Side-chain recognition of a mycobacterial FHA domain-containing protein by a minibinder

The target, an FHA domain-containing protein from Mycobacteriales, presented a surface on which nonpolar side chains lay among acids, bases and exposed loop backbone. A partner had to cover the nonpolar groups while compensating the polar ones for any water they lost. Every structure and binding effect described here came from computation rather than measurement.

Target sequence: MAIPHIDDLVGTIVPLSRDRITTVGREGDLAFADNEHLHRRILAVYWRDGGWWIENVGTWIPVRYSPKGVALSSLLEVGRAVRLSGRETAVVFRAGRTEYEIAVRIPELGPTERTVLPPPVGVETVGPESLNDDQTLMLLALCEPMLKNPGVGIDRIASMKDVELRLGWTPSKLRRKLDYLCEKLSAAGIGGLISDDGVPASNRRIVLCEWAMSTRVITAAGLTLLP

Starting binder sequence: EPIDLRRVRLEGLPPDLRELVASYRRSGRVPDPPMRRHRRRQRDLLALAERNRDDDDPEERALARAAAAQAELAGRIIEALRR

The predicted pose of the binder on its target:
């Protein structure tokens, strides 16, 4: 079950709990400590009356917000609170010269199962147990040049034909496996694999390779599995 | 068209560039090792775009266009970080 949370979009996830108020500011549960122009607390996120609310608890900084897919045009004025209505809300405010962006995610809201489960911090990793043998072989074949030679960059990513020849797969088999893996990882919260339209992203092989190598779901040791 | 590093939406950036911009916003600087890594990635993306530009397979050509677009964005951000 996915947990409601705030995401600073650069690596920090703060879980939300119905039992407490979660704060954002120069101090608080999500803190941006190095900006003297930011209020000690600017936002409070809490459960009330059967829903999640966000409140501007600052003194002079206005906050803009929008649900995912809606233009960032709504204003959360100082002292005002709004009930969050979508699974993901972008929240933007400016302190001094710096603009901050965070996401508030409430997985139980919103329309589709495919987009429901952004993982919390530390569980964004899809581990080896979630990949079957064919998926592992496909990723190894895509990344083989870079796995063999640490100085080789993404410019050597395998072409579709390279993978077909390496694994002895037909083009249609490779396409099906790639599509399914991208859908599976996207549902697990890995961004950039499926476009906002629901079609495969043009750069999905780059995204897959960088994800696979950085998370170490495949490593050079796995190359012995390739034919 | 210069990118305003203090205002660009992080949500719209690739994860690698997101961290670079966020680091800049927090401290006003980006250390040399991350900067070198991102310049190398930019070069690799441009090389991939060139390798695949005229490939017979439309999927390889689409990858080339996507790599070129990512490299352009990275270049604009890296140049803005240099002032």
């Amino acid at each position: 079950m996915a947990i409601p949370h705030i995401d600073d979009l650069v690596g920090t996830i703060v879980p939300l709990s119905r039992d407490r108020i979660t704060t954002v500011g120069r101090e608080g549960d999500l803190a941006f400590a190095d900006n003297e122009h930011l209020h000690r607390r600017i936002l409070a996120v809490y459960w009330r009356d059967g829903g999640w609310w966000i409140e501007n608890v600052g003194t002079w900084i206005p906050v803009r917000y929008s649900p995912k897919g809606v233009a960032l045009s709504s204003l959360l004025e100082v002292g005002r609170a709004v009930r969050l209505s979508g699974r993901e809300t972008a929240v933007v405010f400016r302190a001094g010269r710096t603009e901050y962006e965070i996401a508030v995610r409430i997985p139980e809201l919103g329309p589709t199962e495919r987009t429901v489960l952004p993982p919390p911090v530390g569980v964004e990793t899809v581990g080896p147990e979630s990949l079957n043998d064919d998926q592992t072989l496909m990723l190894l074949a895509l990344c083989e040049p870079m796995l063999k030679n640490p100085g080789v960059g993404i410019d050597r990513i395998a072409s579709m034909k390279d993978v077909e020849l390496r694994l002895g797969w037909t083009p249609s088999k490779l396409r099906r496996k790639l599509d399914y893996l991208c859908e599976k990882l996207s549902a697990a919260g890995i961004g950039g694999l499926i476009s906002d339209d629901g079609v495969p992203a043009s750069n999905r092989r780059i995204v897959l390779c960088e994800w696979a190598m950085s998370t170490r779901v495949i490593t050079a040791a796995g190359l012995t599995l390739l034919p | 068209e210069p990118i305003d590093l203090r205002r660009v939406r992080l949500e719209g950036l690739p994860p690698d560039l997101r961290e670079l911009v966020a680091s800049y916003r927090r401290s006003g600087r980006v250390p040399d090792p991350p900067m070198r890594r991102h310049r190398r990635r930019q070069r690799d993306l441009l090389a991939l775009a060139e390798r695949n530009r005229d490939d017979d397979d439309p999927e390889e050509r689409a990858l080339a266009r996507a790599a070129a677009a990512q490299a352009e964005l990275a270049g604009r951000i890296i140049e803005a970080l240099r002032r």

The 83-residue binder had three helices. At the outset, its L48 and L63 lay against target I206, and its R41, E59 and E60 formed salt bridges with target E210, R175 and R205, respectively. Each variant was compared with the parent sequence, meaning the best design up to that point. All changes were in the binder.

(1) Versus the parent sequence, R26Q+S27N+H38N was predicted to bind better. R26, in helix 1, had only grazed target V10 and D34, and Q26 made no persistent contact. Neither did positions 27 (helix 1) and 38 (helix 2), before or after. The binder shifted, bringing its L63 against target R205, so the benefit may have been indirect. This variant became the parent sequence.

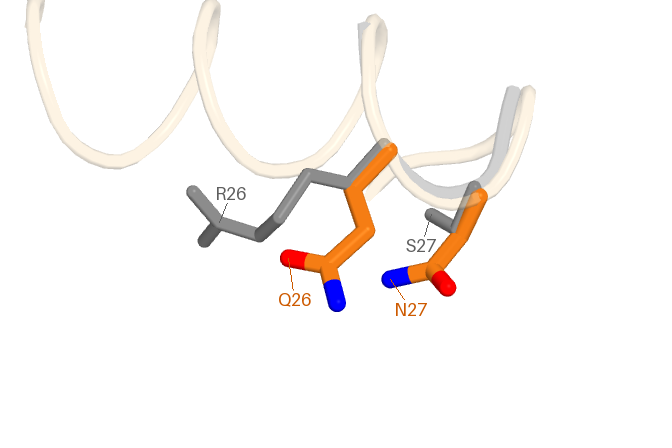
R26Q and S27N, with old side chains in gray and new ones in orange; target residues, blue in these close-ups, were too distant to be drawn here. The close-ups each come from a single predicted structure, whose polar contacts are dashed; the text counts only contacts that most of the models share.

(2) Relative to the parent sequence, R40L+L48R+A62I+A67E made a far poorer predicted binder. In helix 2, R40 had hydrogen-bonded to the backbone of target G151, which a leucine side chain cannot do, and L48 had rested on target D155, I157 and I206. The helix 3 alanines had lightly touched target S202 and I206. No reliable binding geometry emerged. Placing charges beside the target's isoleucines was a plausible cause, though no single change could be blamed.

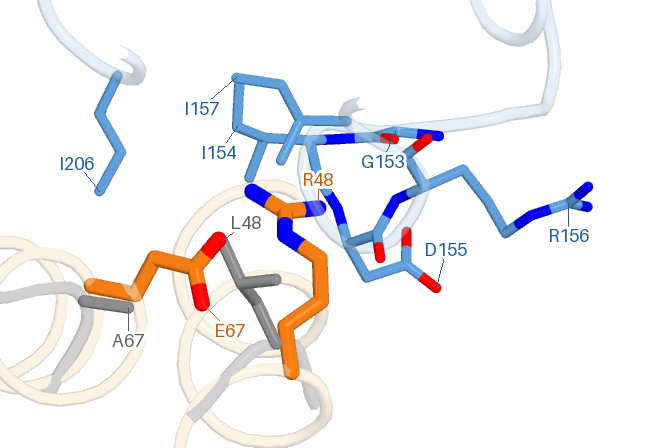
L48R and A67E, overlaid on the parent pose near target D155, I157 and I206.

(3) Here V8F+R9K+E59D+A66H was examined. Predicted binding was greatly diminished, and the binder could not be placed with confidence. Loop positions 8 and 9 had held no stable contact. In helix 3, E59 had lain against target M160 and paired with target R175, while A66 had met target S202 and N203. The shorter aspartate may have fallen short of its partner, and histidine may have crowded a space suited to a methyl group.

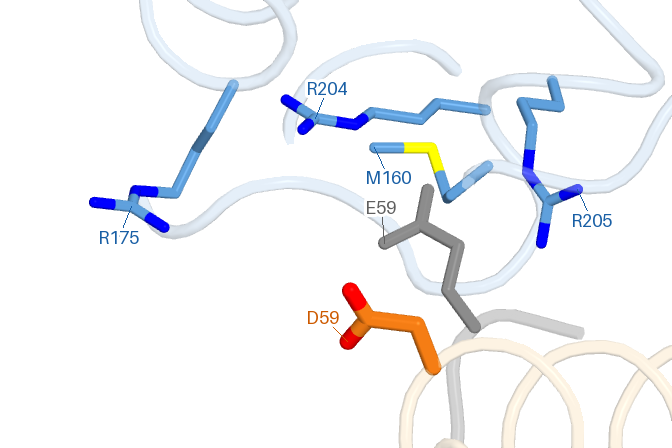
E59D, with target M160, R175, R204 and R205.

(4) Compared with the parent sequence, E11R+L17Q+N27S+N38H was predicted to bind worse. The variant reversed two earlier changes, inverted a loop charge and made position 17 in helix 1 polar. The pose moved, but none of these positions engaged the target steadily in either design, so the contacts left the loss unexplained.

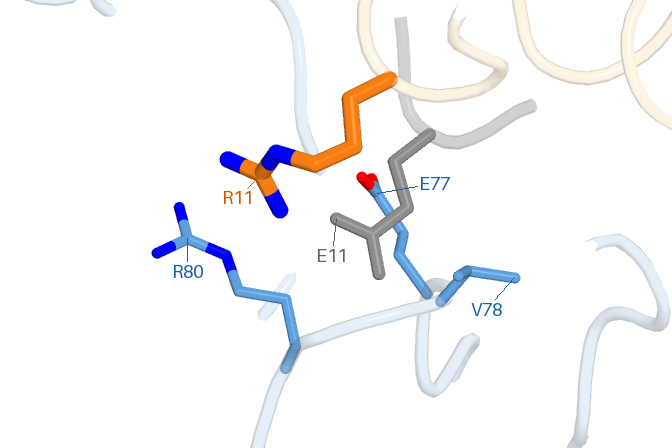
E11R, with target E77, V78 and R80.

(5) Relative to the parent sequence, D44A+L48Y+L63K+A66L gave a much weaker binder in the model. D44, in helix 2, had touched target G153 and D155, and removing its charge might have relieved repulsion from the latter. However, the variant also enlarged L48 and A66 and put a charge at L63, which had rested on target R205 and I206. Lysine there would have faced another cation. No dependable complex was found, and any benefit of D44A was hidden.

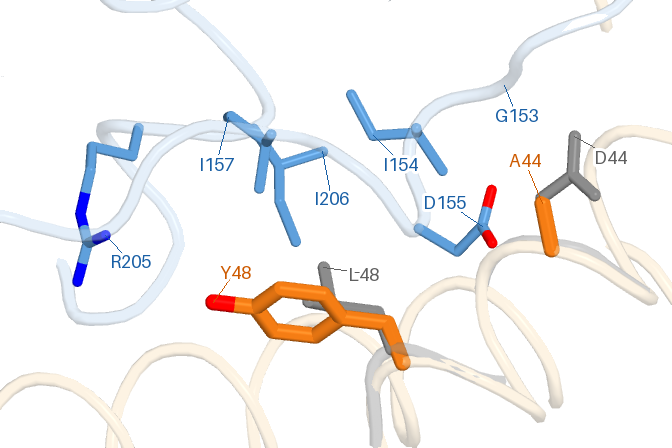
L48Y and D44A, overlaid on the parent pose near target G153, D155, I157 and I206.

(6) Next E11K+V30P+R53K was examined. Predicted binding was essentially unaffected. The pose shifted and K11 brushed target G189, where E11 had had no regular partner. Position 30, in a loop, and position 53, in helix 2, remained without steady contacts. The parent sequence was retained.

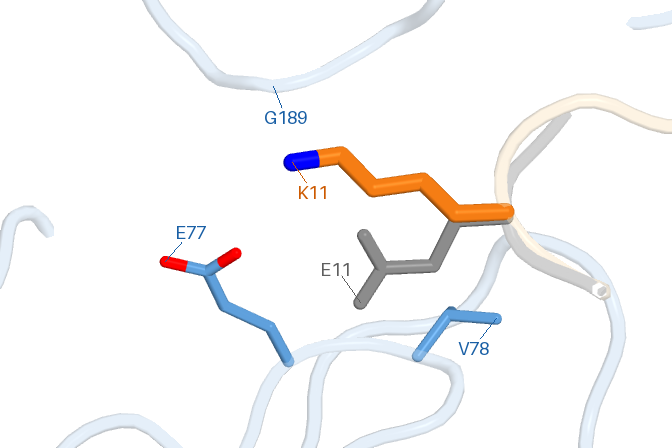
E11K, with target E77, V78 and G189.

(7) Versus the parent sequence, L48M+E59Y+L73M was predicted to bind far worse. Methionine kept position 48 nonpolar but exchanged a branched side chain for a longer, more flexible one. Tyrosine removed the charge with which E59 had paired with target R175. L73, in helix 3, had made no lasting contact. No credible pose remained to show which change mattered, although the missing salt bridge was a reasonable suspect.

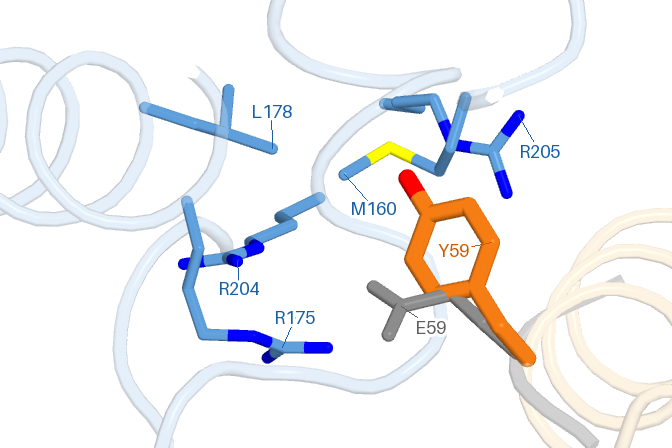
E59Y, overlaid on the parent pose near target M160, R175 and R205.

(8) Relative to the parent sequence, R9P+P34V+A69E made a better predicted binder. The pose shifted, yet none of these positions contacted the target consistently before or after. Proline restricts a loop such as that at position 9, and removing one from helix 2 restores a backbone NH, so an effect on the binder's own conformation was conceivable. The part played by E69 in helix 3 was unclear. All three changes were carried forward.

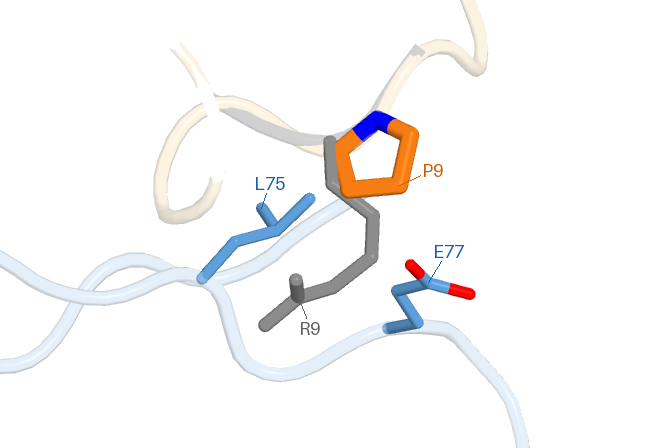
R9P, with target L75 and E77.

(9) Here L17E+S23A+D32G was examined. Computed binding was sharply diminished, although these positions in helices 1 and 2 had no stable target contact in either design. As the binder moved, P15 left target S214, L45 left target I206, and L63 exchanged target R205 for N203. A charge at position 17 or a flexible glycine at 32 may have unsettled the helices that presented those side chains.

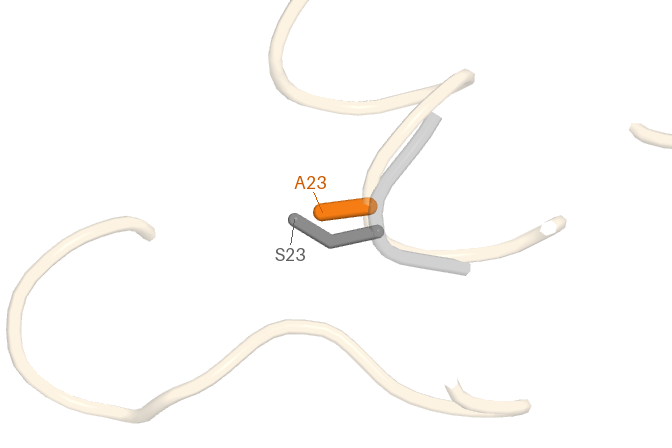
S23A, with no target residue near enough to be drawn.

(10) Against the parent sequence, E11L+P15Q+E60D was predicted to bind far worse. P15, in helix 1, had rested on target E210 and S214, whereas Q15 only skimmed target residues 66–71. L11 found target R64 and V92, and L45 lost target I206. In helix 3, D60 preserved the salt bridge to target R205 and the hydrogen bond to the target M160 backbone. Binder E59 gained a salt bridge to target R204, but D57 approached the like-charged target E164. Displacement of helix 1 seemed a likelier cause than the shorter acid.

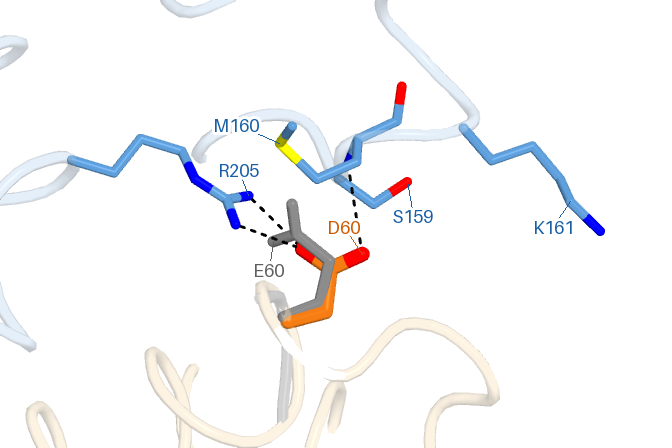
E60D, with target S159, M160, K161 and R205.

(11) Relative to the parent sequence, E11K+S23A+R53K+I78L made a better binder by prediction. Positions 11 and 23 had lacked steady partners. Now K11 lay along target P120 and V123, presumably through its methylene chain, and A23 met target A71, a suitable neighbor for a methyl group. K53 and L78 (helix 3) stayed out of contact. In the shifted pose, R18 reached target P120, while L48 lost target I206 and R51 lost its hydrogen bond to the target I157 backbone. E11K, R53K and S23A had appeared earlier without a gain, so context evidently mattered. This variant became the parent sequence.

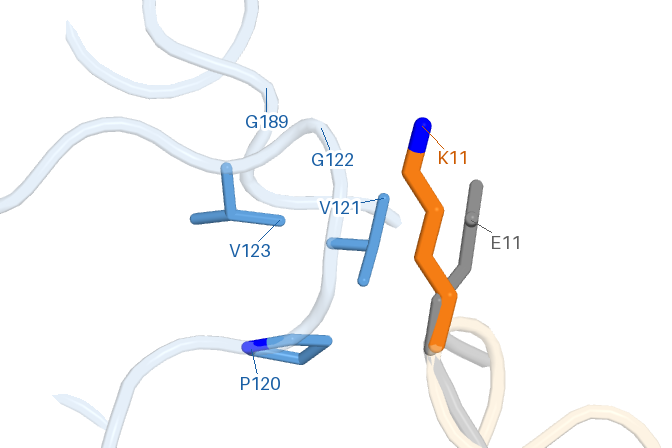
E11K, with target P120, V121, G122, V123 and G189.

(12) Here P14Y+N27I+R41N+R51D was examined. Predicted binding fell steeply, with no trustworthy pose. P14 and N27 had been marginal contacts of target E210 and A71, respectively. In helix 2, R41 had paired with target E210, and R51 had hydrogen-bonded to the target D155 backbone. Aspartate at 51 removed a like charge near target R156, but could not donate that bond and brought an acid toward D155. Loss of the arginines probably contributed.

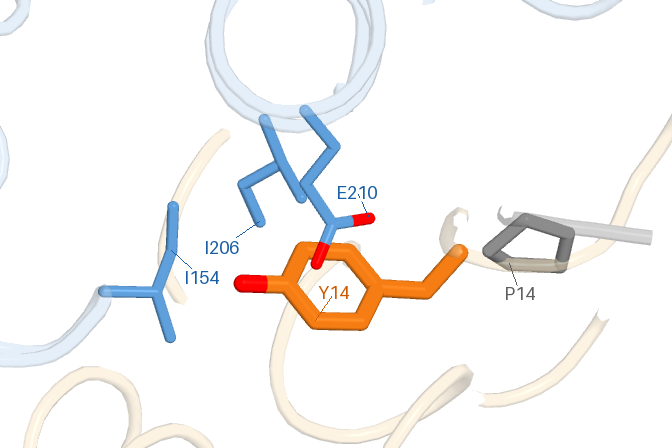
P14Y, overlaid on the parent pose near target I154, I206 and E210.

(13) Versus the parent sequence, V8I+L17E+L46E was predicted to bind much worse. None of these residues touched the target steadily, before or after. The binder shifted, regaining contacts with target I206, I157 and S202, but K11 left target V123 and P15 left target E210 and S214. As in variant 9, L17E accompanied the loss of P15 contacts, suggesting that L17, and perhaps L46 in helix 2, supported the fold.

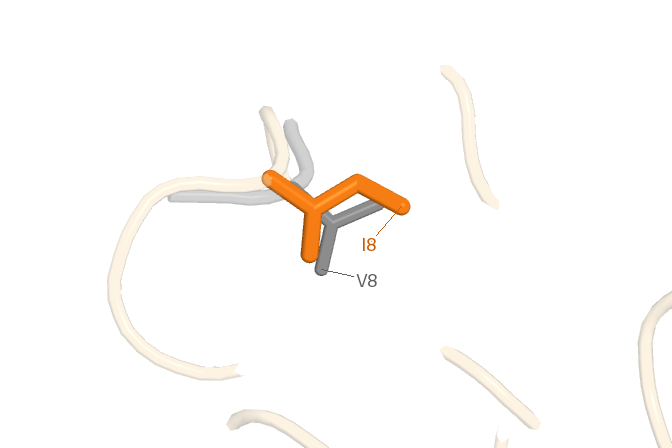
V8I, with no target residue within drawing range.

(14) Relative to the parent sequence, L48Y+R51I+A66K yielded a far poorer modelled binder, whose placement was uncertain. L48 had fitted against target D155 and I157, and A66 against target N203, so both larger replacements risked crowding. Isoleucine could not reproduce the hydrogen bond from R51 to the target D155 backbone.

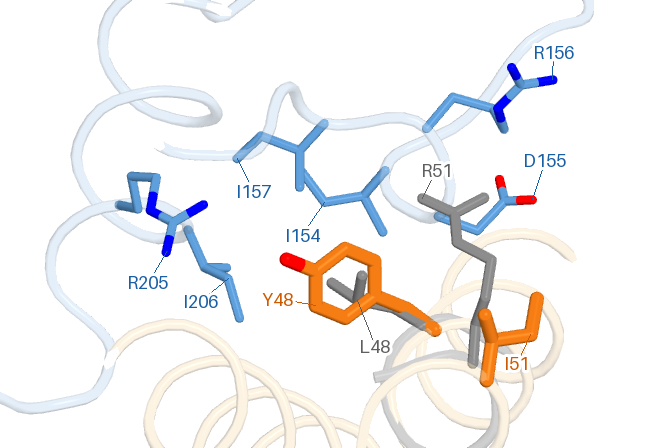
L48Y and R51I, overlaid on the parent pose near target D155, R156, I157 and I206.

(15) Here K11Y+A22E+A23M+L48Q was examined. Predicted binding was severely diminished, and no convincing complex was obtained. Tyrosine replaced the flexible lysine beside target P120 and V123. In helix 1, larger residues replaced the alanines at target A71 and, more loosely, L72. Glutamine put a polar amide where L48 had covered target I157. Poor fit or poor solvation at any of these sites could have been responsible.

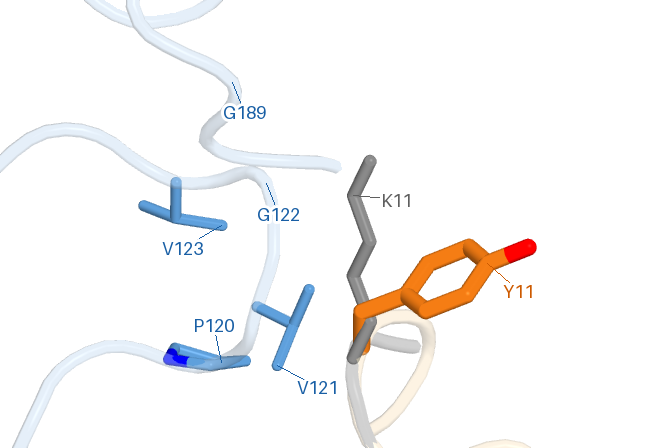
K11Y, overlaid on the parent pose near target P120, V121, G122 and V123.

The best design overall was variant 11, which also carried the changes of variants 1 and 8. It was predicted to bind far better than the starting design, with a confidently modelled interface.

Final binder sequence: EPIDLRRVPLKGLPPDLRELVAAYRQNGRVPDPVMRRNRRRQRDLLALAERNKDDDDPEERALARAAAEQAELAGRILEALRR

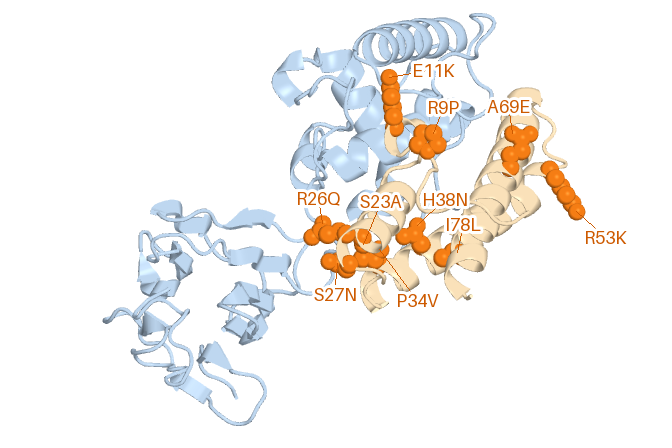
The final complex, with the target in pale blue, the binder in pale orange and the side chains that differed from the start as orange spheres.

The predictions favored a nonpolar center, with binder L45, L48 and L63 covering target I154, I157 and I206. Around it, they favored binder acids E59 and E60 opposite target R175 and R205, D16 and E19 opposite target R114, and R41 opposite target E210. Binder R37, R40 and R51 hydrogen-bonded to the target backbone at G69, G151 and D155, and Q26 to target S73. Compact residues suited the remaining surface: P15 at target E210 and S214, A23 and V34 at target A71, and A66 at target N203. The long chains of K11 and R18 covered target P120.

The predictions disfavored every variant that replaced L48, even with methionine, as well as those that altered E59, enlarged A66, removed R40, R41 or R51, or made L17 polar. Because changes always came in groups, these preferences remained inferences. The improved variants all left the central contact residues in place and changed only positions that had had little or no contact with the target.